# Nanobody mutants against a Caulobacteraceae DUF995 protein

The target is a DUF995 domain-containing protein from Caulobacteraceae, and the sequence used may be one domain of it.

Target: MLPMIFALALSAAPAPQSNAMGGDWVVDLSAKESEPYFKGMSLVLEADGRVTGSFYDSAIEAGRWREARGRTCVSFRTSEGKGPYHTSACLKGGAVEGQTWAEHRNFVFVWNARRATPADRAAPWW

Starting nanobody (VHH), the binder: QVQLQESGGGLVQAGGSLRLSCAASGSISSNDEMGWYRQAPGKQREFVAISYRGSTYYAGSVKGRFTISRDNAKNTVYLQMNSLEPEDTAVYYCNVKSFLSQYWGQGTQVTVSA

Modelled complex:
């Protein structure tokens, strides 16, 4: 009768993760609920303590991670060619809590992130 | 600091067309996200269309009727709105997202009469 055609989202599968904080995240940069602002973050936590990937469409530089005091945290730098952004973030209860210090712009932005879904990775802001 | 100036709103009959413009001044990059949102009375602001890194994206309710375009030399984004329906009546807002910062225009009213 009615064939249920599941529209398979053929997005690329996330890279295998060796750490629970690894993978794709949606960073919520919204100042208010009525003004949504989301961007992607992709993290690879390497066994030797390096972090690679991207944040806000910028390549992660000098990334490091450590598990200590019951939490896993990353620190890394990004640049869009104009100056450094420094991010520190920790995994908490399946989400990421982080902040980005825009040193050359004299402010700090505090943000949360959740796991990305295939729909998120297809979104215009990814 | 970025300032946004919208124009092109007005009253139009159903089936008609309007073209919105938004000129951005200040420090923006051709890679920044520019787009349009709208808010009808009593509703939350909703996504309409964006232009980001050479790609365009639309809300399902406007696909095929609205077209976003961008002139990077003028730091201007346009919204061509065709086949307008009364349900398109709203204040239309220009939006720019530039790495951790977000800017809004003052809005321009679009009213579509039956």
């Amino acid at each position: 009768m009615l064939p249920m055609i599941f529209a398979l989202a053929l997005s690329a599968a996330p890279a295998p993760q060796s750490n629970a904080m690894g993978g794709d995240w949606v960073v919520d940069l919204s100042a208010k609920e009525s003004e949504p602002y989301f961007k992607g973050m992709s993290l690879v936590l390497e066994a030797d303590g390096r972090v690679t990937g991207s944040f806000y469409d910028s390549a992660i530089e000098a990334g490091r991670w450590r598990e200590a005091r019951g939490r896993t945290c990353v620190s890394f730098r990004t640049s869009e060619g104009k100056g450094p952004y420094h991010t520190s973030a920790c995994l908490k209860g399946g989400a990421v809590e982080g902040q980005t210090w825009a040193e050359h712009r004299n402010f700090v932005f505090v943000w949360n992130a959740r796991r990305a879904t295939p729909a998120d990775r297809a979104a215009p802001w990814w | 600091q970025v300032q946004l100036q919208e124009s092109g709103g007005g009253l139009v009959q159903a089936g008609g067309s309007l073209r919105l413009s938004c000129a951005a001044s200040g420090s923006i990059s051709s890679n920044d996200e520019m787009g349009w949102y709208r808010q009808a009375p009593g509703k939350q602001r909703e996504f309409v269309a964006i232009s980001y890194r050479g790609s365009t994206y639309y809300a399902g309710s406007v696909k095929g009727r609205f077209t976003i375009s961008r002139d990077n030399a003028k730091n201007t984004v346009y919204l061509q709105m065709n086949s307008l329906e009364p349900e398109d009546t709203a204040v239309y807002y220009c939006n720019v997202k530039s790495f951790l910062s977000q800017y809004w225009g003052q809005g321009t009213q679009v009213t579509v009469s039956a």

Numbering is sequential along each chain and follows no antibody scheme. The starting site combines a hydrophobic patch (target L29, Y37, Y56, Y85 and F107) with charged residues (target E35, K39, D57, E80 and R105). All structures and binding outcomes here are computed predictions, not measurements.

## S98D and S101L

In CDR3, binder S98 only grazes the target, while S101 hydrogen-bonds to target Y37 and R105. With S98D and S101L, the binder is expected to bind more tightly, and both mutations are kept. D98 forms salt bridges with target K82 and R105, and L101 rests against target F107 and F109. Matching charge and covering aromatic surface may each contribute.

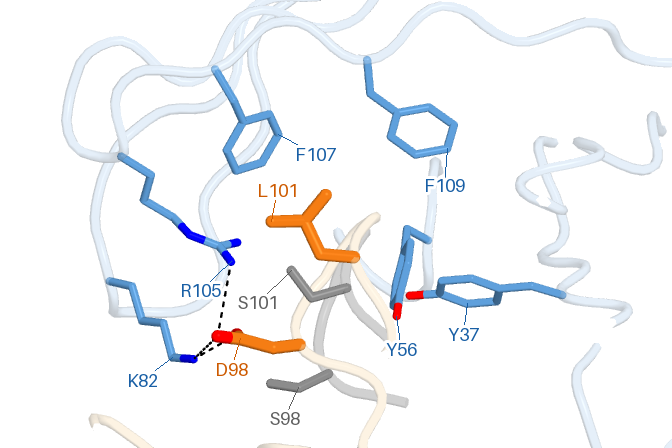
S98D and S101L (old side chains gray, new orange) beside target K82, R105, F107 and F109 (blue). Each close-up shows one of several predicted models, with close polar atoms joined by dashes; some don't hold up in repeat predictions, and the text doesn't count them.

## Y52W and F99L

Binder Y52, in CDR2, hydrogen-bonds to target D57, and F99, in CDR3, lies against target Y56, E80 and Y85. Predicted binding with Y52W and F99L worsens relative to the best design so far, which is retained. W52 reaches target W125 and W126 but loses the hydrogen bond, while L99 keeps the same partners. The lost bond or the smaller side chain at 99 could be responsible.

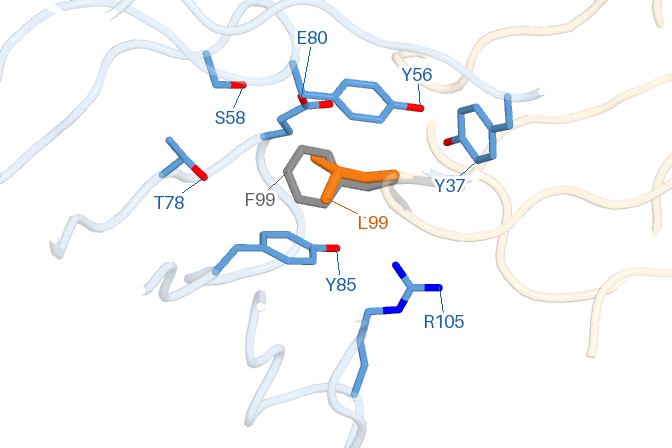
F99L with target Y56, E80 and Y85.

## L100I and L101G

Binder L100 sits among target L29, F55, Y56, Y85, T100, F107 and F109, and L101 shares the last two. The binding prediction for L100I with L101G is a loss, so neither is kept. I100 touches only target R105 and F107, and glycine has no side chain to offer, which probably leaves the patch poorly filled.

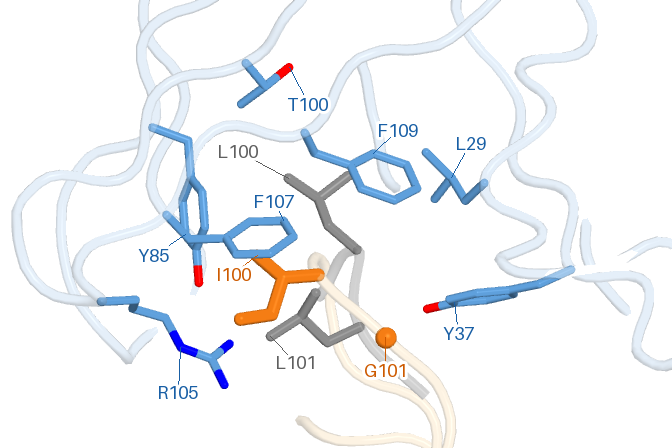
L100I and L101G with target L29, Y85, F107 and F109.

## E33W and L100F

Binder E33, in CDR1, forms a salt bridge with target K39, and L100 fills the hydrophobic patch. With E33W and L100F, the binder is expected to bind about as tightly, and the best design so far stands. F100 keeps the leucine's contacts, suggesting room for a ring. W33 exchanges the salt bridge for contact with target W125.

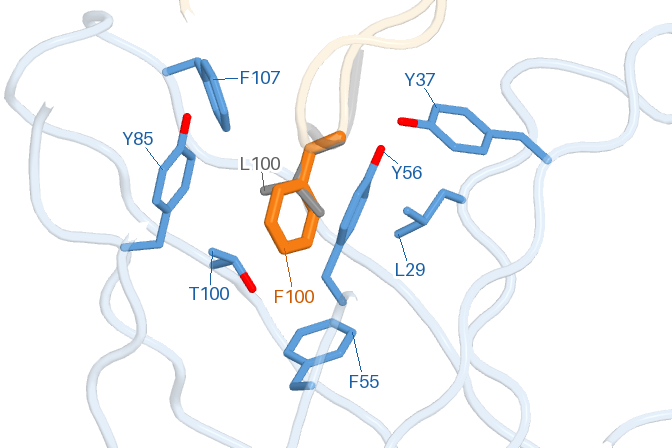
L100F among target L29, F55, Y56, Y85 and F107.

## S29A, Y57N and L100V

Binder S29 (CDR1) brushes target K82, Y57 (CDR2) leans on target P124, and L100 occupies the patch. Modelled binding with S29A, Y57N and L100V worsens sharply, and all are dropped. A29 remains marginal, N57 hardly reaches P124, and V100 keeps only target L29, F107 and F109. Shrinking side chains at separate nonpolar contacts plausibly compounds the cost.

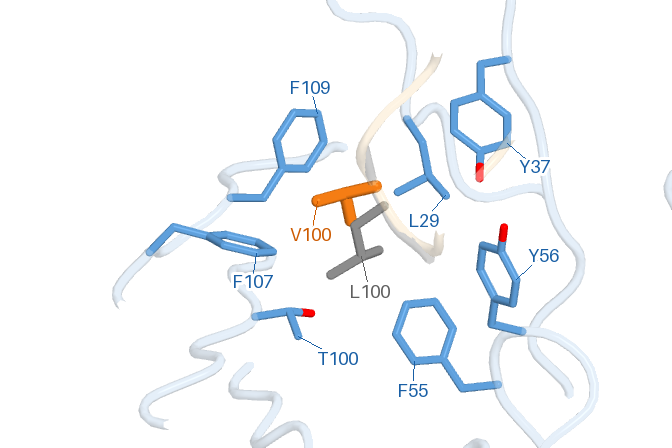
L100V with target L29, F55, Y56, F107 and F109.

## R53T and L101W

Binder R53, in CDR2, sits loosely near target D57, S58 and E80, while L101 touches target F107 and F109. The prediction for R53T with L101W is a large loss of binding, and the pair is discarded. T53 has no lasting contact. W101 keeps F107 and makes a backbone hydrogen bond to target Y37, while binder L100 loses target F55 and Y56. Removing a positive charge near acidic residues may hurt, but neither mutation is isolated.

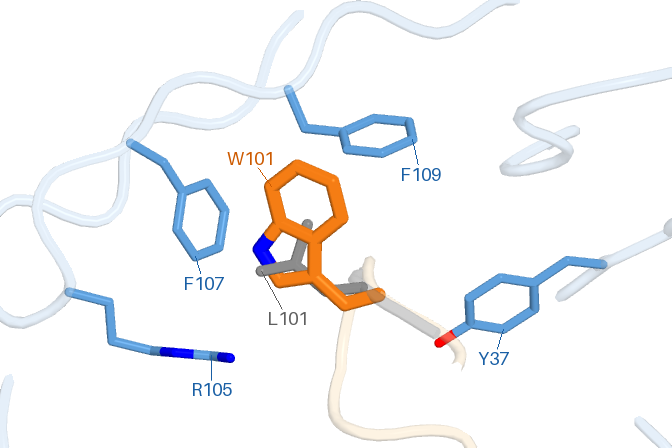
L101W with target Y37, F107 and F109.

## N31H and L100K

Binder N31, in CDR1, only skirts target E80, whereas L100 is surrounded by largely nonpolar side chains. With N31H and L100K, the binder is expected to bind far less tightly, so the best design so far stays. No reliable arrangement of the complex emerges. Burying a charged lysine in the patch is the likelier cause.

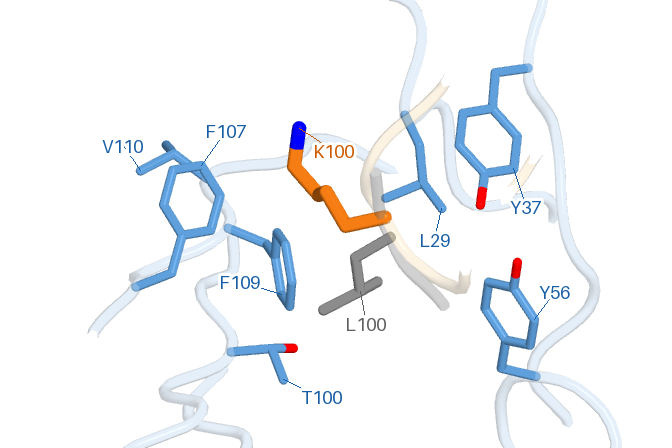
L100K with target L29, Y56, F107 and F109.

## T56N, Y57N and L100G

Binder T56, in CDR2, has no persistent contact, Y57 meets target P124, and L100 fills the patch. Computed binding with T56N, Y57N and L100G worsens, and none is carried forward. N56 stays free and N57 still touches P124, but G100 retains only a backbone hydrogen bond to target Y37. The vacated patch probably accounts for much of the loss.

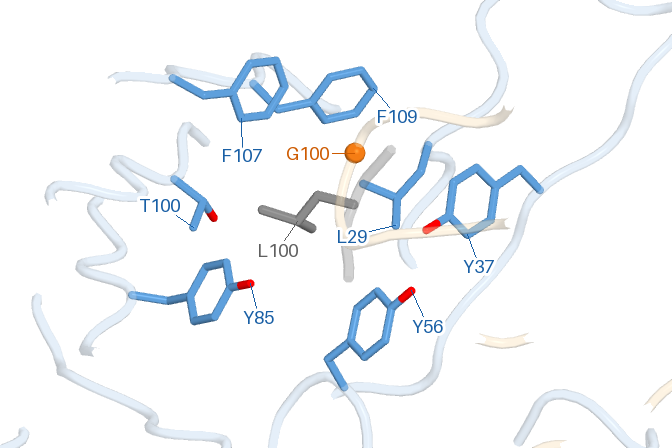
L100G with target Y37, Y56, Y85 and F107.

## Y52H, R53K and L100P

Binder Y52 hydrogen-bonds to target D57, R53 is loosely engaged, and L100 spans the patch. The binding prediction for Y52H, R53K and L100P is a gain, making this mutant the best design so far. H52 hydrogen-bonds to target K39, D57 and the P124 backbone, and touches target W125. K53 forms a salt bridge with D57 and a hydrogen bond to the target's W126 backbone.

P100 touches only target F107 and F109, but binder F99 now reaches target L29 and T100. The patch thus stays occupied, which may be why this small residue is tolerated, though the gain belongs to the combination.

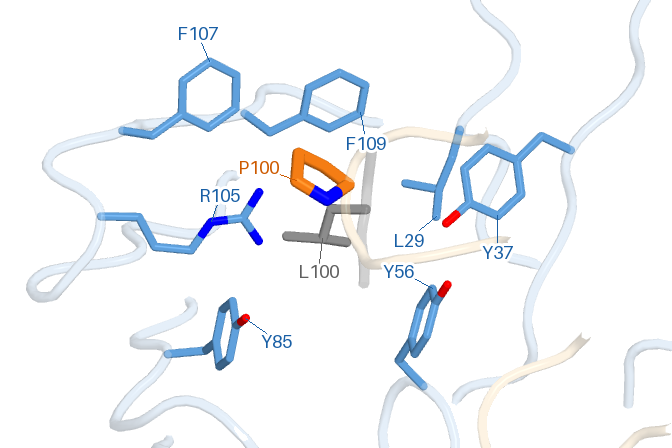
L100P with target L29, Y85, F107 and F109.

## H52F and K97F

Binder H52 links target K39, D57 and P124, and K97, in CDR3, lies along target Y37. With H52F and K97F, the binder is expected to bind much more weakly, and both are rejected. The binder can no longer be placed with confidence. Phenylalanine cannot make the histidine's hydrogen bonds, although replacing K97 may matter as much.

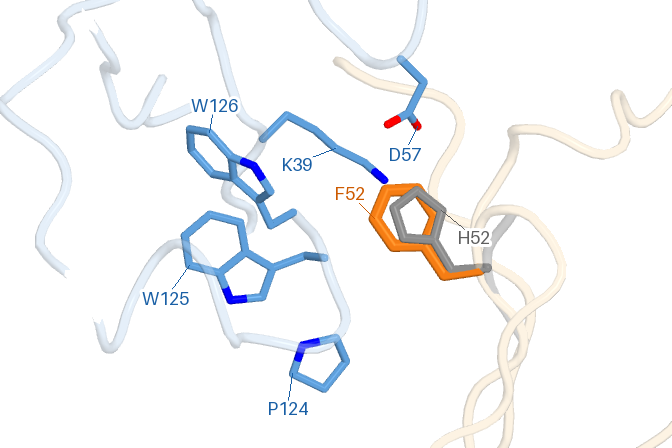
H52F, laid onto the earlier design's pose, with target K39, D57, P124 and W125.

## K53R and D98E

Binder K53 pairs with target D57 and the W126 backbone, while D98 pairs with target K82. Predicted binding with K53R and D98E worsens, leaving the best design so far unchanged. E98 bridges to both K82 and target R105, but R53 only hydrogen-bonds to the D57 backbone, and binder H52 loses its hydrogen bonds. This points to the bulkier arginine unsettling CDR2.

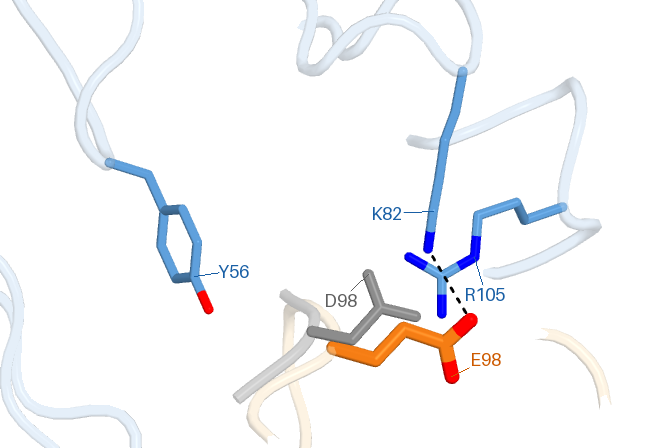
D98E with target Y56, K82 and R105.

## F99L and L101M

Binder F99 now contacts target L29, F55, Y56, Y85 and T100, and L101 bonds to target Y37 through its backbone. The prediction for F99L with L101M is a loss of binding, and neither is adopted. M101 keeps that bond. L99 gains target F109 but gives up L29, F55 and T100, suggesting that leucine fills the patch less well. Binder K53 also loses its salt bridge.

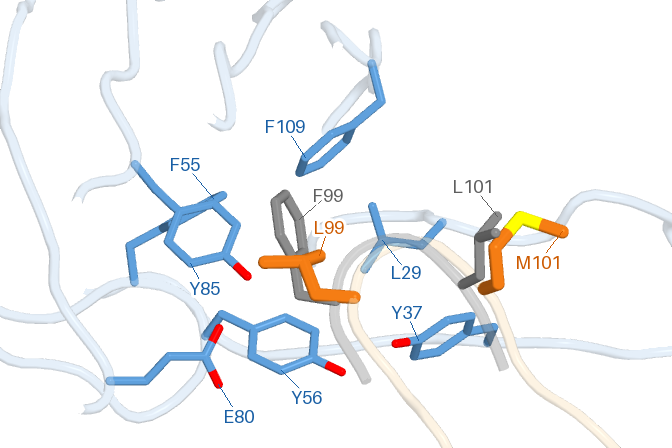
F99L and L101M with target L29, Y37, F55, Y56 and F109.

## Y57H, L101M and Q102F

Binder Y57 touches target P124, L101 bonds to target Y37, and Q102, in CDR3, lies against Y37 while hydrogen-bonding to the target's E35 backbone. With Y57H, L101M and Q102F, the binder is expected to bind far less tightly, so all are set aside. The modelled placement is too uncertain to show contacts. Losing the glutamine's hydrogen bond is one possible cause.

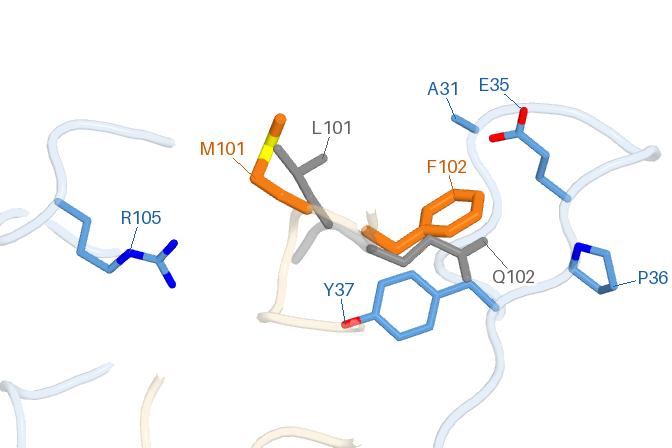
Q102F and L101M with target E35, P36 and Y37.

## D32I and F99L

Binder D32, in CDR1, sits near the like-charged target E80, and F99 occupies the patch. Modelled binding with D32I and F99L worsens, and the best design so far remains. I32 removes the like-charge pairing but finds no stable partner. L99 again misses target L29, F55 and T100. Every mutant containing F99L is predicted to be weaker, which suggests that the ring matters.

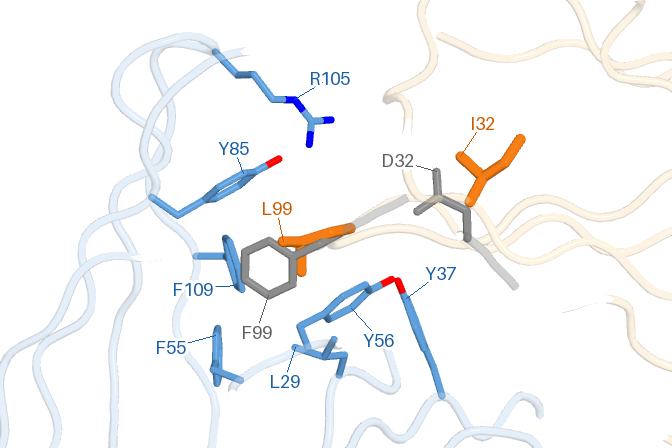
F99L with target L29, F55, Y56, Y85 and F109.

## E33Q and L101V

Binder E33 pairs with target K39, and the L101 backbone bonds to target Y37. The binding prediction for E33Q with L101V is essentially no change, and they are not carried forward. V101 preserves the backbone bond, while Q33 trades the salt bridge for contact with target W125. As with E33W, that salt bridge appears replaceable.

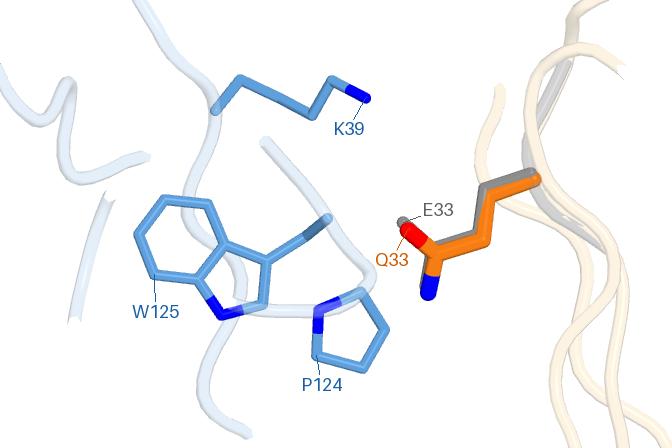
E33Q with target K39, P124 and W125.

## K97R and Q102N

Binder K97 and Q102 both lie against target Y37, and Q102 also bonds to the target's E35 backbone. With K97R and Q102N, the binder is expected to bind much less tightly, and the pair is dropped. No dependable complex is obtained, so contacts cannot explain the result. Both mutations are conservative, hinting that exact length or shape matters at one or both positions.

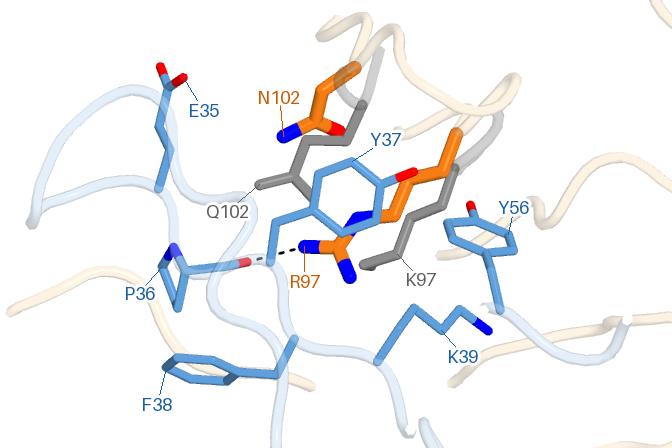
K97R and Q102N with target E35, P36 and Y37.

## D98E and L101W

Binder D98 forms a salt bridge with target K82, and the L101 backbone bonds to target Y37. Predicted binding with D98E and L101W improves, and this mutant becomes the best design so far. The longer E98 reaches target R105 as well as K82, and W101 keeps the backbone bond while covering target F107. Each mutation appeared earlier in a mutant predicted to be weaker, alongside a change at binder position 53. Those changes, or the different background, may have masked a benefit.

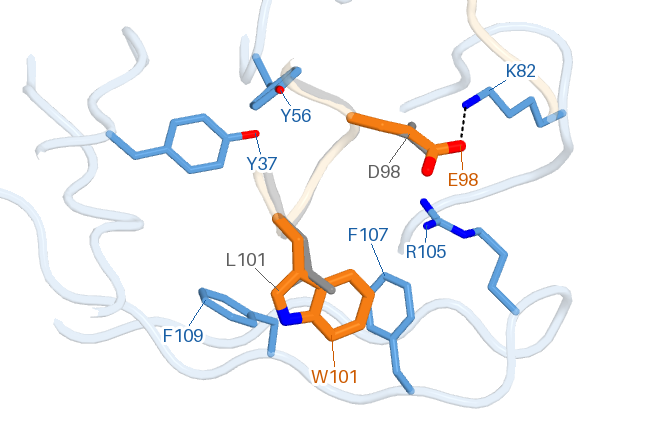
D98E and L101W with target Y37, K82, R105 and F107.

## E98A and W101S

Binder E98 bridges target K82 and R105, and W101 rests on target F107. The prediction for E98A with W101S is a loss of binding, so E98 and W101 stay. A98 only grazes target Y37 and Y56, S101 keeps just the backbone bond, and binder E33 loses its salt bridge. The result supports a role for the acid, the large ring or both.

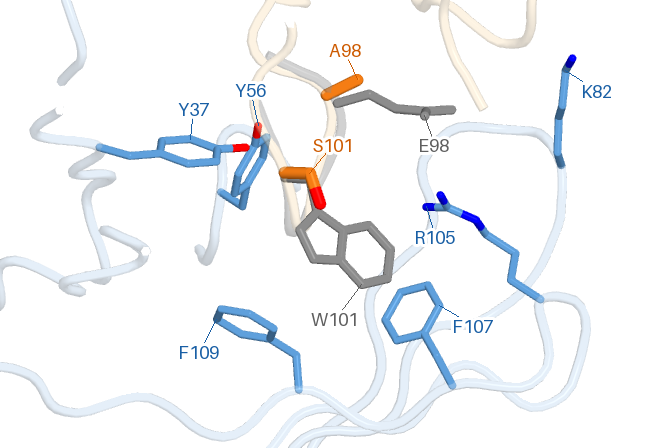
E98A and W101S with target Y37, K82, R105 and F107.

## K53R and F99E

Binder K53 pairs with target D57, and F99 is enclosed by target L29, F55, Y56, Y85, T100 and F107. With K53R and F99E, the binder is expected to bind far more weakly, and neither is kept. E99 puts a negative charge in the patch and close to target E80, which is probably costly. R53 again lacks the salt bridge, and binder H52 loses target K39, P124 and W125.

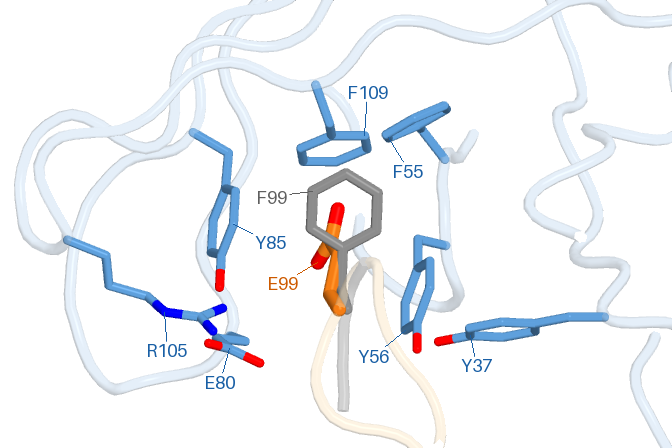
F99E with target F55, Y56, E80 and Y85.

## The final design and what the target favors

The best design overall carries Y52H, R53K, S98E, L100P and S101W. It is predicted to bind far better than the starting nanobody, with a confidently modelled interface.

Final sequence: QVQLQESGGGLVQAGGSLRLSCAASGSISSNDEMGWYRQAPGKQREFVAISHKGSTYYAGSVKGRFTISRDNAKNTVYLQMNSLEPEDTAVYYCNVKEFPWQYWGQGTQVTVSA

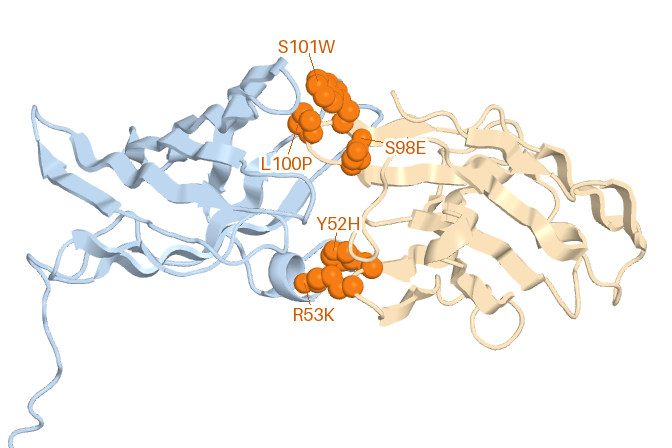
The final complex, with the target pale blue, the binder pale orange and side chains that differ from the start as orange spheres.

The predictions favor a well-filled hydrophobic patch, here supplied by binder F99, with P100 and W101 covering target F107. Leucine or phenylalanine also serves at binder position 100 in the earlier background. Around the patch, they favor an acid at 98 facing target K82 and R105, a hydrogen-bonding histidine at 52 between target K39 and D57, and lysine at 53 reaching D57. Binder K97 and Q102, against target Y37, appear best left alone, whereas position 33 is tolerant.

The predictions disfavor charges at binder positions 99 and 100, leucine at 99, isoleucine, valine or glycine at 100, and arginine in place of K53. Because mutations were always made in combination, each single-position preference remains an inference.